# Changing a minibinder against a YdhG-like protein

The target is a YdhG-like domain-containing protein from a Marinimicrobia bacterium, possibly one domain of a longer chain. Its binding site spans several strands and their neighboring loops.

Target sequence: MNKRADYGNNADGWFAALDDSIAPVATELRSLIQKAAPDATECIKWGMPNYEKDGSICAIRTGKEFVALQFGPIGTSLEDSDGLLEGTGKAMRHVKIRSKTNLKKRLFTSWIKQAAKG

Starting 72-residue minibinder: SGYSIEDAEEILVMMFINRPLEDEKDFESPLVRKSIKEVLEALGLNSNDENLKKELRERAYKAIKKVRKEEQ

Predicted complex (target, then binder):
Amino acid sequence: MNKRADYGNNADGWFAALDDSIAPVATELRSLIQKAAPDATECIKWGMPNYEKDGSICAIRTGKEFVALQFGPIGTSLEDSDGLLEGTGKAMRHVKIRSKTNLKKRLFTSWIKQAAKG
Amino acid sequence: SGYSIEDAEEILVMMFINRPLEDEKDFESPLVRKSIKEVLEALGLNSNDENLKKELRERAYKAIKKVRKEEQ
Repeated sequence: MNKRADYGNNADGWFAALDDSIAPVATELRSLIQKAAPDATECIKWGMPNYEKDGSICAIRTGKEFVALQFGPIGTSLEDSDGLLEGTGKAMRHVKIRSKTNLKKRLFTSWIKQAAKG
Repeated sequence: SGYSIEDAEEILVMMFINRPLEDEKDFESPLVRKSIKEVLEALGLNSNDENLKKELRERAYKAIKKVRKEEQ
């Protein structure tokens, strides 16, 4: 496969290019974010979908066998009593989703709304 | 700023993990140098600090190498 270019603000191509093994989880996460933060702008930034409203809310990133819900400036401030968020930085945190069972809709919605009020 | 070098490292890993950057010399390219400056600026870190940029480049190289090994 030769080069592939990302296409500015439209994330549809990014999702269409995902491996079938992670595409369903990524698509469900996309829907969850749009529902939790319906006024957020979706765009490609640093090679991945980013969701913004007056600053960063979250992003979707992928590894070989997971999808991650990535939080920026307030990641360390999110309520995480179960210790599911990962990261070693001062601000950024993420949660890895390896199956639909790991997609904790109520919890992730709460985190996305916390990040959106920001 | 509310960010640390570890936050910047994580962004660079996300940007470059799927690119053909294999050797430490590849991380000294104009593309990587520009990206380091841009990430530091975006996070409100001192993008003119040459020691910080050098440390971040080294961290990104090592982190990507580690991630690729773990995902084999």

The target's strands present Met48, Arg61, Phe66 and Gln70, and its loops present Trp46, Pro73 and Lys90 to Met92. All structures and binding outcomes here are computed, not measured. Each step changes the binder and is compared with the parent sequence, the best design up to then.

## E6W/D7N

In the binder's first helix, Glu6 touches target Thr88, and Asp7 hydrogen-bonds to the target backbone from Lys90 to Met92. Would E6W/D7N make a stronger or weaker binder?

Weaker, by prediction, with no reliable placement on the target. Asparagine lacks the charge that suits aspartate to backbone NH groups, though the bulky tryptophan could also be responsible.

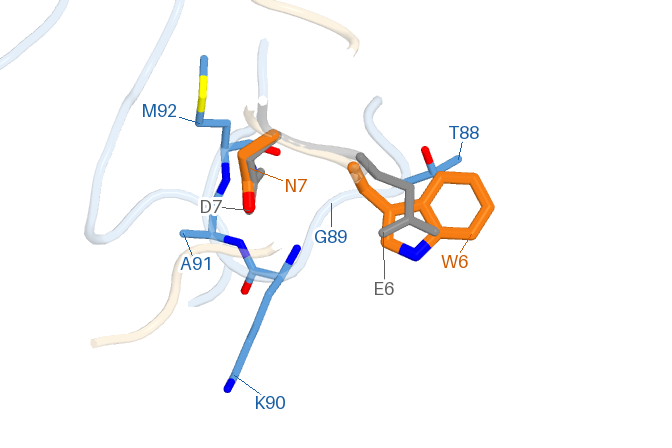
D7N/E6W near target Thr88 to Met92, with old side chains in gray, new ones in orange and target residues in blue. Here and below, any dashes link polar atoms that lie close in one sampled model; the discussion ignores those that don't recur across predictions.

## G2N/E10R

Binder Gly2 grazes target Lys90 and Ala91, while Glu10 hydrogen-bonds to target Gln70 and His94. In which direction does G2N/E10R push binding?

Downward, in the model, and the binding position becomes uncertain. Arginine cannot accept hydrogen bonds as glutamate does, which may explain the loss.

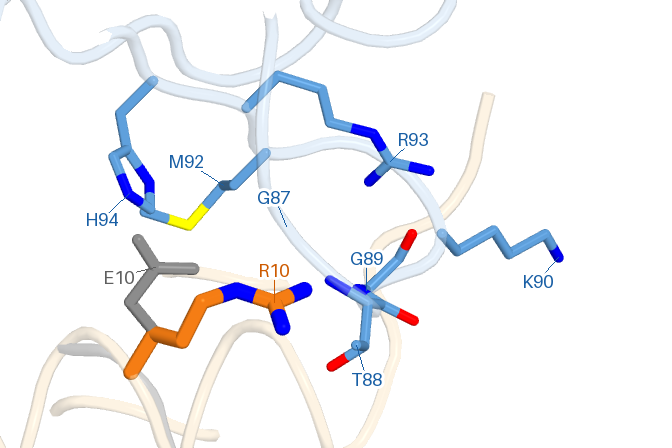
E10R near target Met92 and His94.

## G2M/S4T

Beside Gly2 in the binder's opening loop, Ser4 hydrogen-bonds to the backbone of target Lys90. How does G2M/S4T change predicted affinity?

It probably lowers it, and no dependable complex emerges. Threonine keeps the hydroxyl, but its branch or the added methionine may hinder the loop's fit.

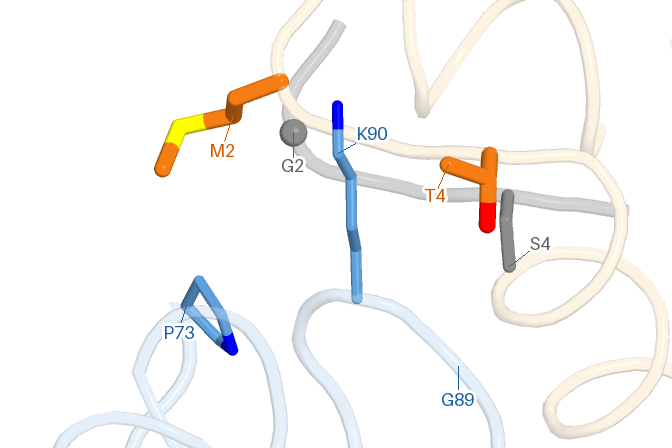
S4T/G2M near target Pro73, Gly89 and Lys90.

## S4D/E10K

Binder Ser4 bonds to target Lys90, and Glu10 to target Gln70 and His94. What does S4D/E10K do to binding?

It erodes predicted binding and leaves the placement unresolved. Both positive replacements for Glu10 fare poorly, suggesting an unsuitable charge, although neither is tested alone.

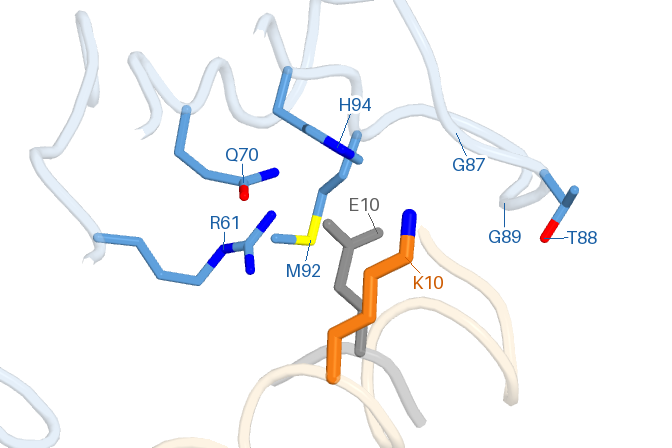
E10K near target Arg61, Gln70 and His94.

## E6P/M14F

Binder Glu6 touches target Thr88. Further along the same helix, Met14 rests against target Met48, Arg61 and Gln70. Is the E6P/M14F variant a stronger or weaker binder?

Much stronger, by prediction, and it becomes the parent sequence. The binder shifts, and Phe14 nestles among target Trp46, Met48, Ala59, Gln70, Pro73 and Met92. A rigid aromatic ring plausibly fills this largely nonpolar pocket better than flexible methionine. Pro6 makes no lasting contact but may contribute by stiffening the helix's start. Binder Gly2 gains a backbone hydrogen bond to target Lys90 as Ser4 loses its own bond there.

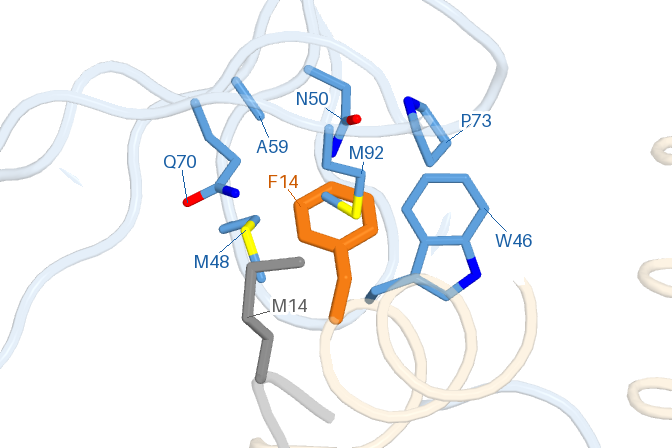
M14F among target Trp46, Met48, Pro73 and Met92.

## R19Y/E71D

Binder Arg19, in a loop, bonds to the backbone of target Asn2 and touches Arg4. Glu71, in the binder's fourth helix, now forms a salt bridge with target Arg61 and touches Phe66. Which way does R19Y/E71D push binding?

Downward, according to the model. Asp71 keeps those contacts and adds a salt bridge to target Lys96. However, Tyr19 moves onto target Trp46, and the shifted binder's Phe14 loses that residue. Disturbing the pocket may outweigh the extra charge pairing.

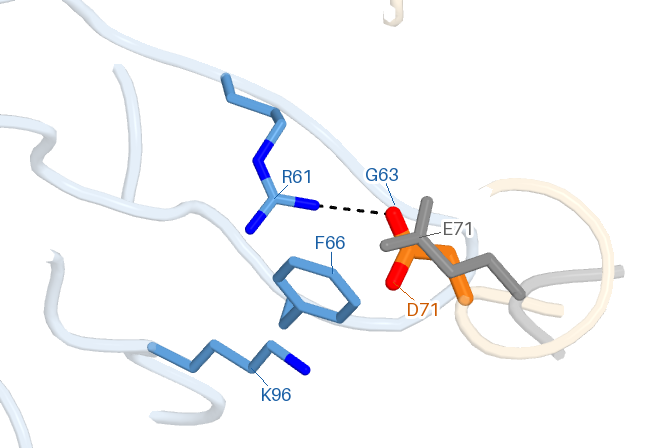
E71D near target Arg61, Phe66 and Lys96.

## A42I/L43I

In the binder's third helix, Leu43 rests against target Ile74, which Ala42 only brushes. How does A42I/L43I affect affinity?

Predicted affinity is about unchanged, and the parent sequence stays. Ile42 picks up the contact with target Ile74 while Ile43 loses it, so one nonpolar contact seems to replace another.

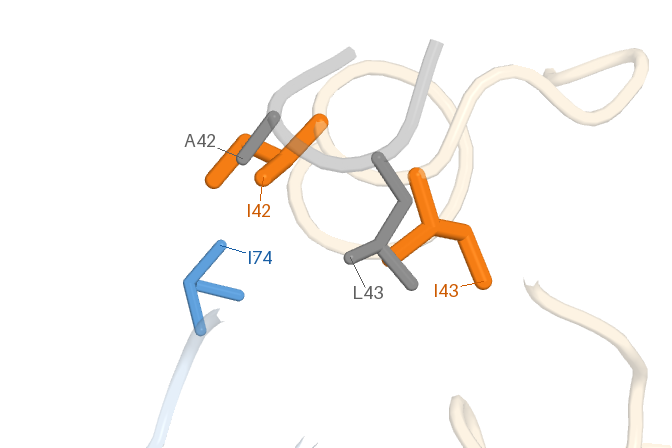
A42I/L43I beside target Ile74.

## N18F/L43Y

Binder Asn18 hydrogen-bonds to the backbone of target Trp46 and Gly47, and through its own backbone to target Arg4. Leu43 touches target Ile74. What does N18F/L43Y do to binding?

It sharply erodes predicted binding, leaving no credible placement. Phenylalanine cannot reproduce the amide's hydrogen bonds, and either new ring could crowd the interface.

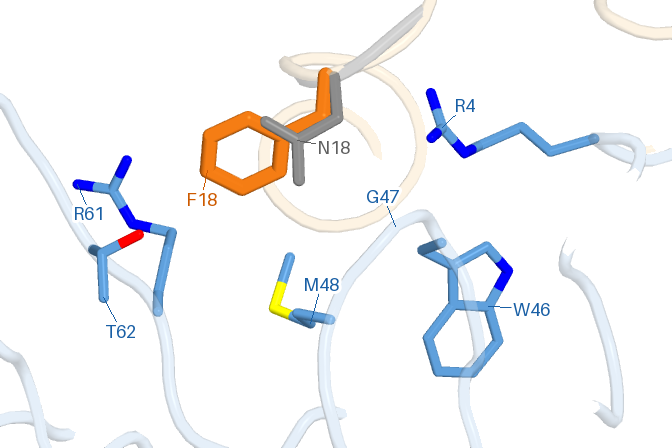
N18F near target Arg4, Trp46 and Gly47.

## G2K/R19N

Binder Gly2 bonds through its backbone to target Lys90, while Arg19 contacts target Asn2 and Arg4. Would G2K/R19N give a stronger or weaker binder?

Stronger, by prediction, and this becomes the parent sequence. Lys2 keeps the backbone bond, Asn19 only skims the target's N-terminus, and binder Leu31 gains contact with target Lys3. Removing a positive charge near target Lys3 and Arg4 may ease repulsion, but neither change is isolated.

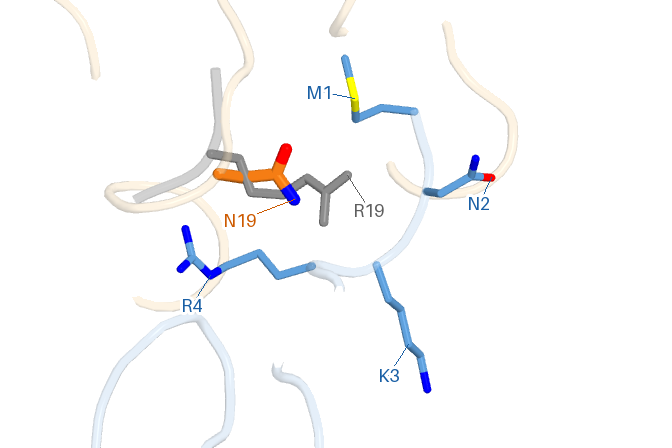
R19N beside target Met1 to Arg4.

## N18L/Q72N

Binder Asn18 bonds to target Arg4, Trp46 and Gly47, whereas the terminal Gln72 has no regular partner. In which direction does N18L/Q72N push binding?

Steeply downward in the model, with no trustworthy complex. Leucine is close to asparagine in size but lacks its polar group, making lost hydrogen bonds the likelier cause.

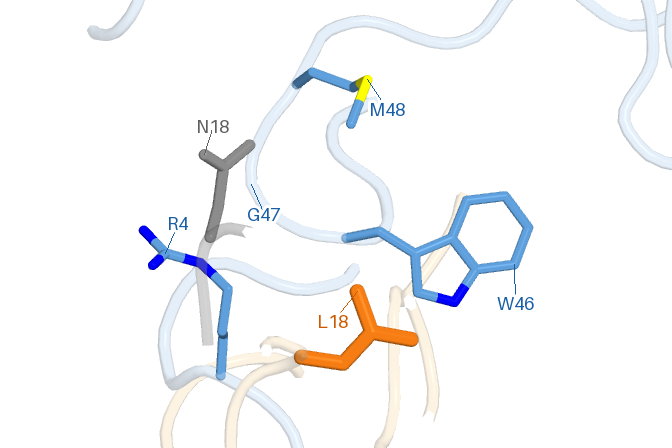
N18L near target Arg4, Trp46 and Gly47.

## Y3I/E71I

Binder Tyr3 lies against target Lys90 and Ala91, and Glu71 pairs with target Arg61. How does Y3I/E71I change predicted affinity?

It probably lowers it greatly, and the binder finds no clear position. Isoleucine offers neither tyrosine's broad face nor glutamate's charge, so both ends of the binder may lose their hold.

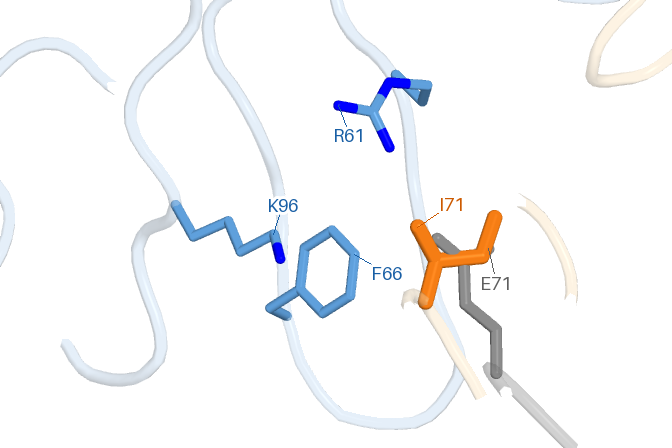
E71I near target Arg61, Phe66 and Lys96.

## D7I/N18A

Binder Asp7 bonds to the backbone of target Lys90, and Asn18 to that of target Trp46 and Gly47. What happens to binding with D7I/N18A?

Predicted binding erodes badly. Ile7 merely touches target Ala91, Ala18 hardly reaches its neighbors, and binder Lys2 loses its bond to target Lys90. Binder Glu10 gains bonds to that target loop, apparently too little to replace the lost polar anchors.

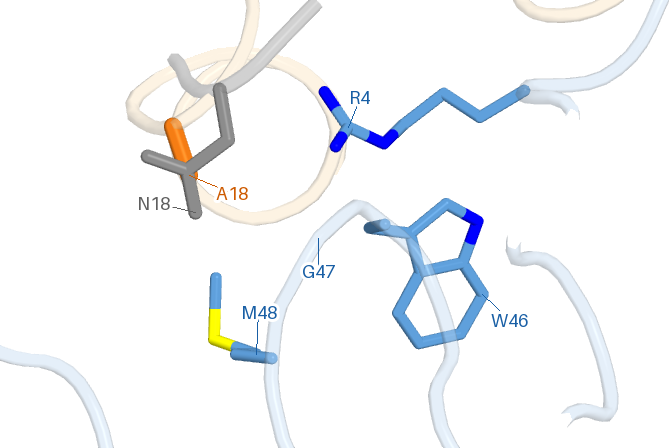
N18A near target Arg4, Trp46 and Gly47.

## E22A/S29T

Both are binder loop positions: Glu22 has no persistent target contact, and Ser29 touches target Met1. Does E22A/S29T make a stronger or weaker binder?

Neither; predicted binding is comparable, and the parent sequence stays. Neither new residue holds the target. Binder Lys34 takes up contact with target Met1, and Glu71 gains a backbone bond to target Lys64, perhaps offsetting losses that include binder Asn18's bond to target Trp46.

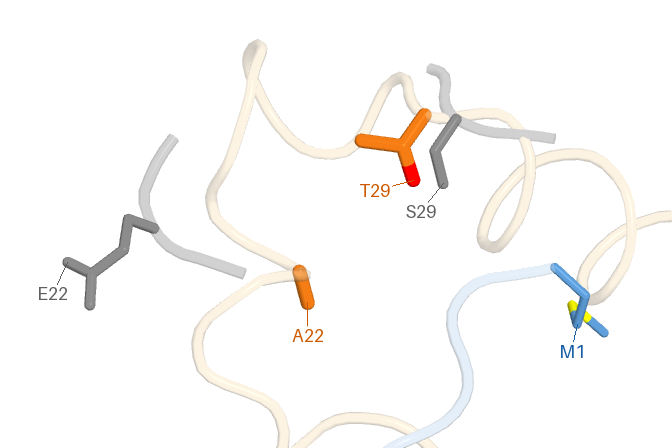
S29T/E22A with target Met1.

## F14G/L21P

Binder Phe14 occupies the pocket around target Trp46, Met48 and Met92, while Leu21 touches target Met1. Which way does F14G/L21P push binding?

Far downward, by prediction. Gly14 offers only a backbone bond to target Gln70, Pro21 meets target Trp46, and the shifted binder's Asn18 loses its bonds to target Arg4 and Trp46. Emptying the pocket is a likely cause, though proline may also distort the loop.

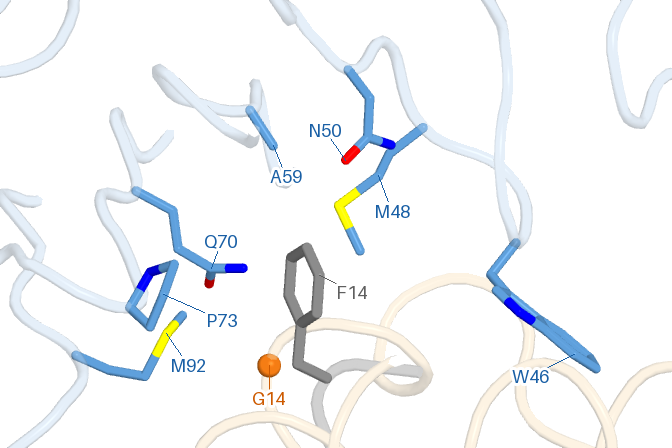
F14G among target Trp46, Met48, Gln70 and Met92.

## I11M/E71A

Binder Ile11, a helical turn from Phe14, sits against target Pro73, Ala91 and Met92. Glu71 pairs with target Arg61. How does I11M/E71A affect affinity?

Predicted affinity falls a long way, and the placement is unreliable. Alanine cannot form the salt bridge, and methionine may fit less snugly than compact isoleucine.

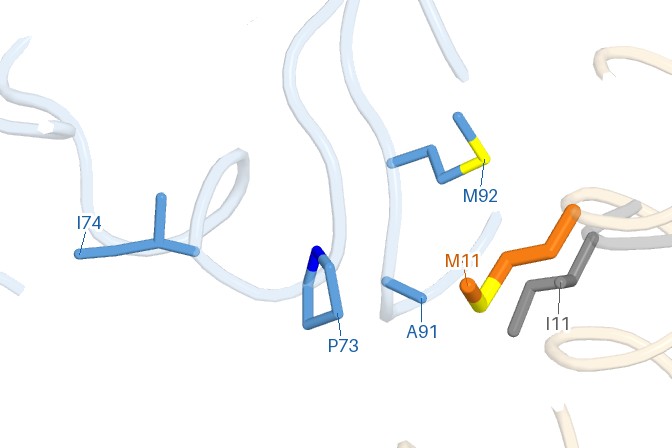
I11M near target Pro73, Ala91 and Met92.

## I11E/N18L

Binder Ile11 covers target Pro73, Ala91 and Met92, while Asn18 bonds to the target's Trp46 loop. What does I11E/N18L do to binding?

It severely erodes modeled binding, with no convincing complex. Glutamate brings charge to a nonpolar patch, but N18L also accompanies a large loss in an earlier step, so I11E's share is unknown.

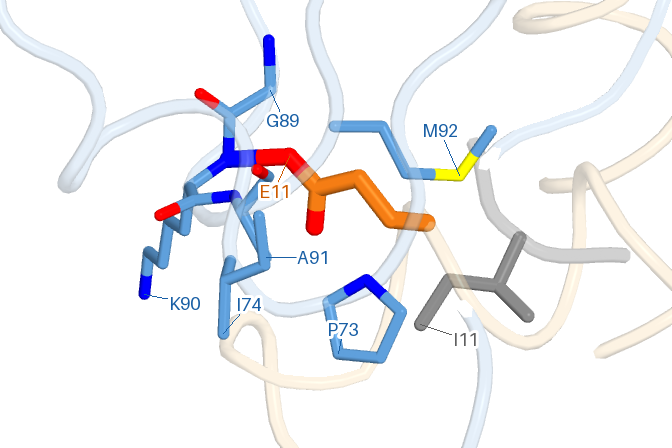
I11E near target Pro73, Ala91 and Met92.

## I11Y/N19A

Binder Ile11 contacts target Pro73, Ala91 and Met92, and Asn19 lightly brushes the target's N-terminus. Would I11Y/N19A make a stronger or weaker binder?

Weaker, by prediction. Tyr11 keeps the same partners, but the binder shifts and Ala19 meets target Trp46. Binder Phe14 loses Trp46, as it does with R19Y/E71D, and Asp7 trades its bond to target Lys90's backbone for a salt bridge. The larger ring may be nudging the helix aside.

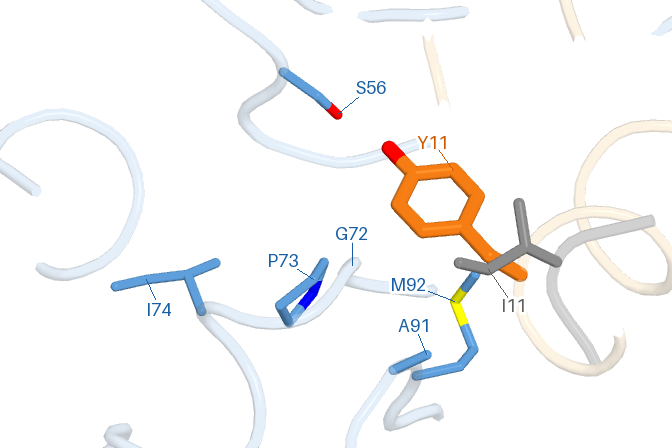
I11Y near target Pro73, Ala91 and Met92.

## K2M/P30L

Binder Lys2 bonds through its backbone to target Lys90, and Pro30, in the third helix, grazes target Met1. In which direction does K2M/P30L push binding?

Downward, in the model. The binder sits differently, with its Met2 against target Pro73 and Leu30 making no stable contact. Methionine may favor a competing nonpolar contact, or losing proline may loosen the helix; the contacts do not settle which.

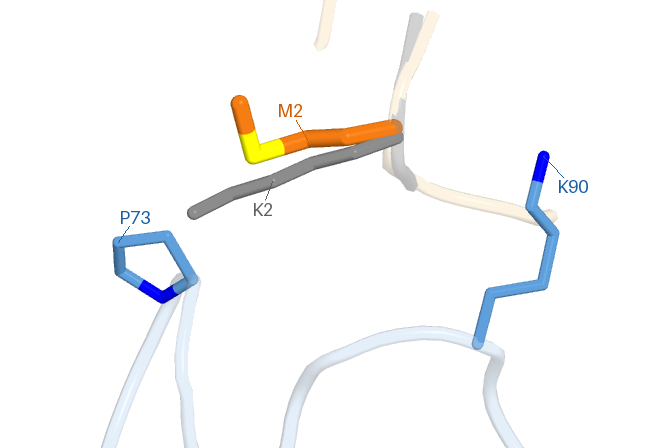
K2M with target Pro73 and Lys90.

## I11L/F14Y

Binder Ile11 and Phe14 together cover target Pro73 and Met92, with Phe14 also reaching Trp46 and Met48. How does I11L/F14Y change predicted affinity?

It probably lowers it. The binder takes a different position, with Leu11 against target Trp46 and Tyr14 beside target Arg61 and Phe66, hydrogen-bonded to His94. The hydroxyl may draw the ring out of its pocket, although leucine's different shape could contribute.

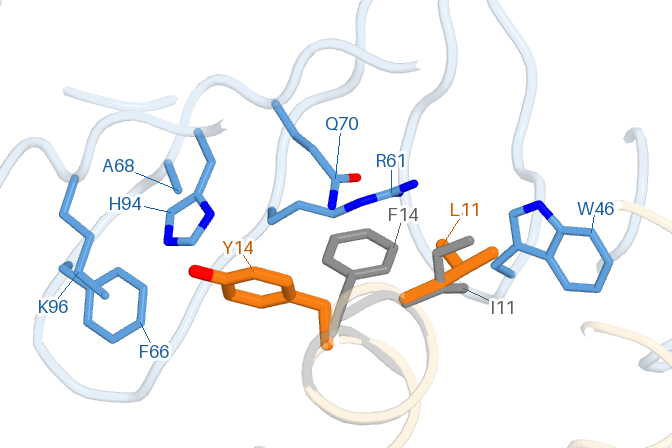
F14Y/I11L near target Trp46, Arg61, Phe66 and His94.

## What this target wants

The best design carries E6P/M14F and G2K/R19N. It is predicted to bind far better than the starting design, and its interface is modeled with confidence.

Final sequence: SKYSIPDAEEILVFMFINNPLEDEKDFESPLVRKSIKEVLEALGLNSNDENLKKELRERAYKAIKKVRKEEQ

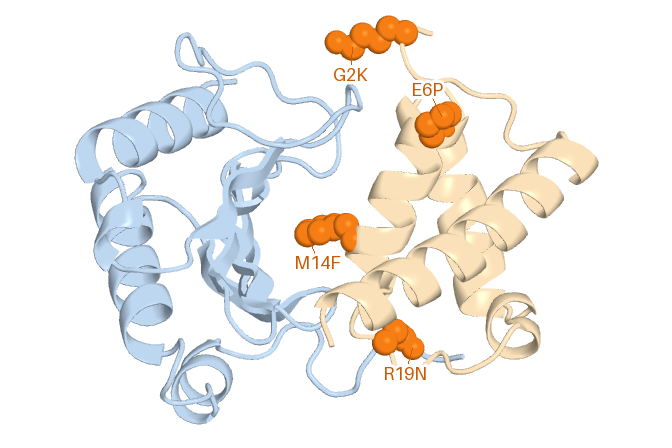
The final complex, with the target in pale blue, the binder in pale orange and side chains that differ from the start as orange spheres.

Because changes come in pairs, single-position preferences are inferences. The predictions favor a nonpolar center: phenylalanine at binder position 14 in the pocket of target Trp46, Met48, Pro73 and Met92, with compact Ile11 alongside.

Around it they favor polar anchors: binder Asp7 and the backbone of Lys2 at target Lys90, binder Asn18 at the backbone of target Trp46 and Gly47, and binder Glu71 at target Arg61. Binder Tyr3 adds a broad face against target Lys90 and Ala91, and a small polar residue appears to suit position 19. Binder positions 22, 29, 42 and 43 tolerate the modest changes tried.

The predictions disfavor nonpolar replacements at binder positions 7, 18 and 71, positive charge at 10, and glycine or tyrosine at 14. New contacts that come with Phe14 pulling away from target Trp46 do not improve predicted binding.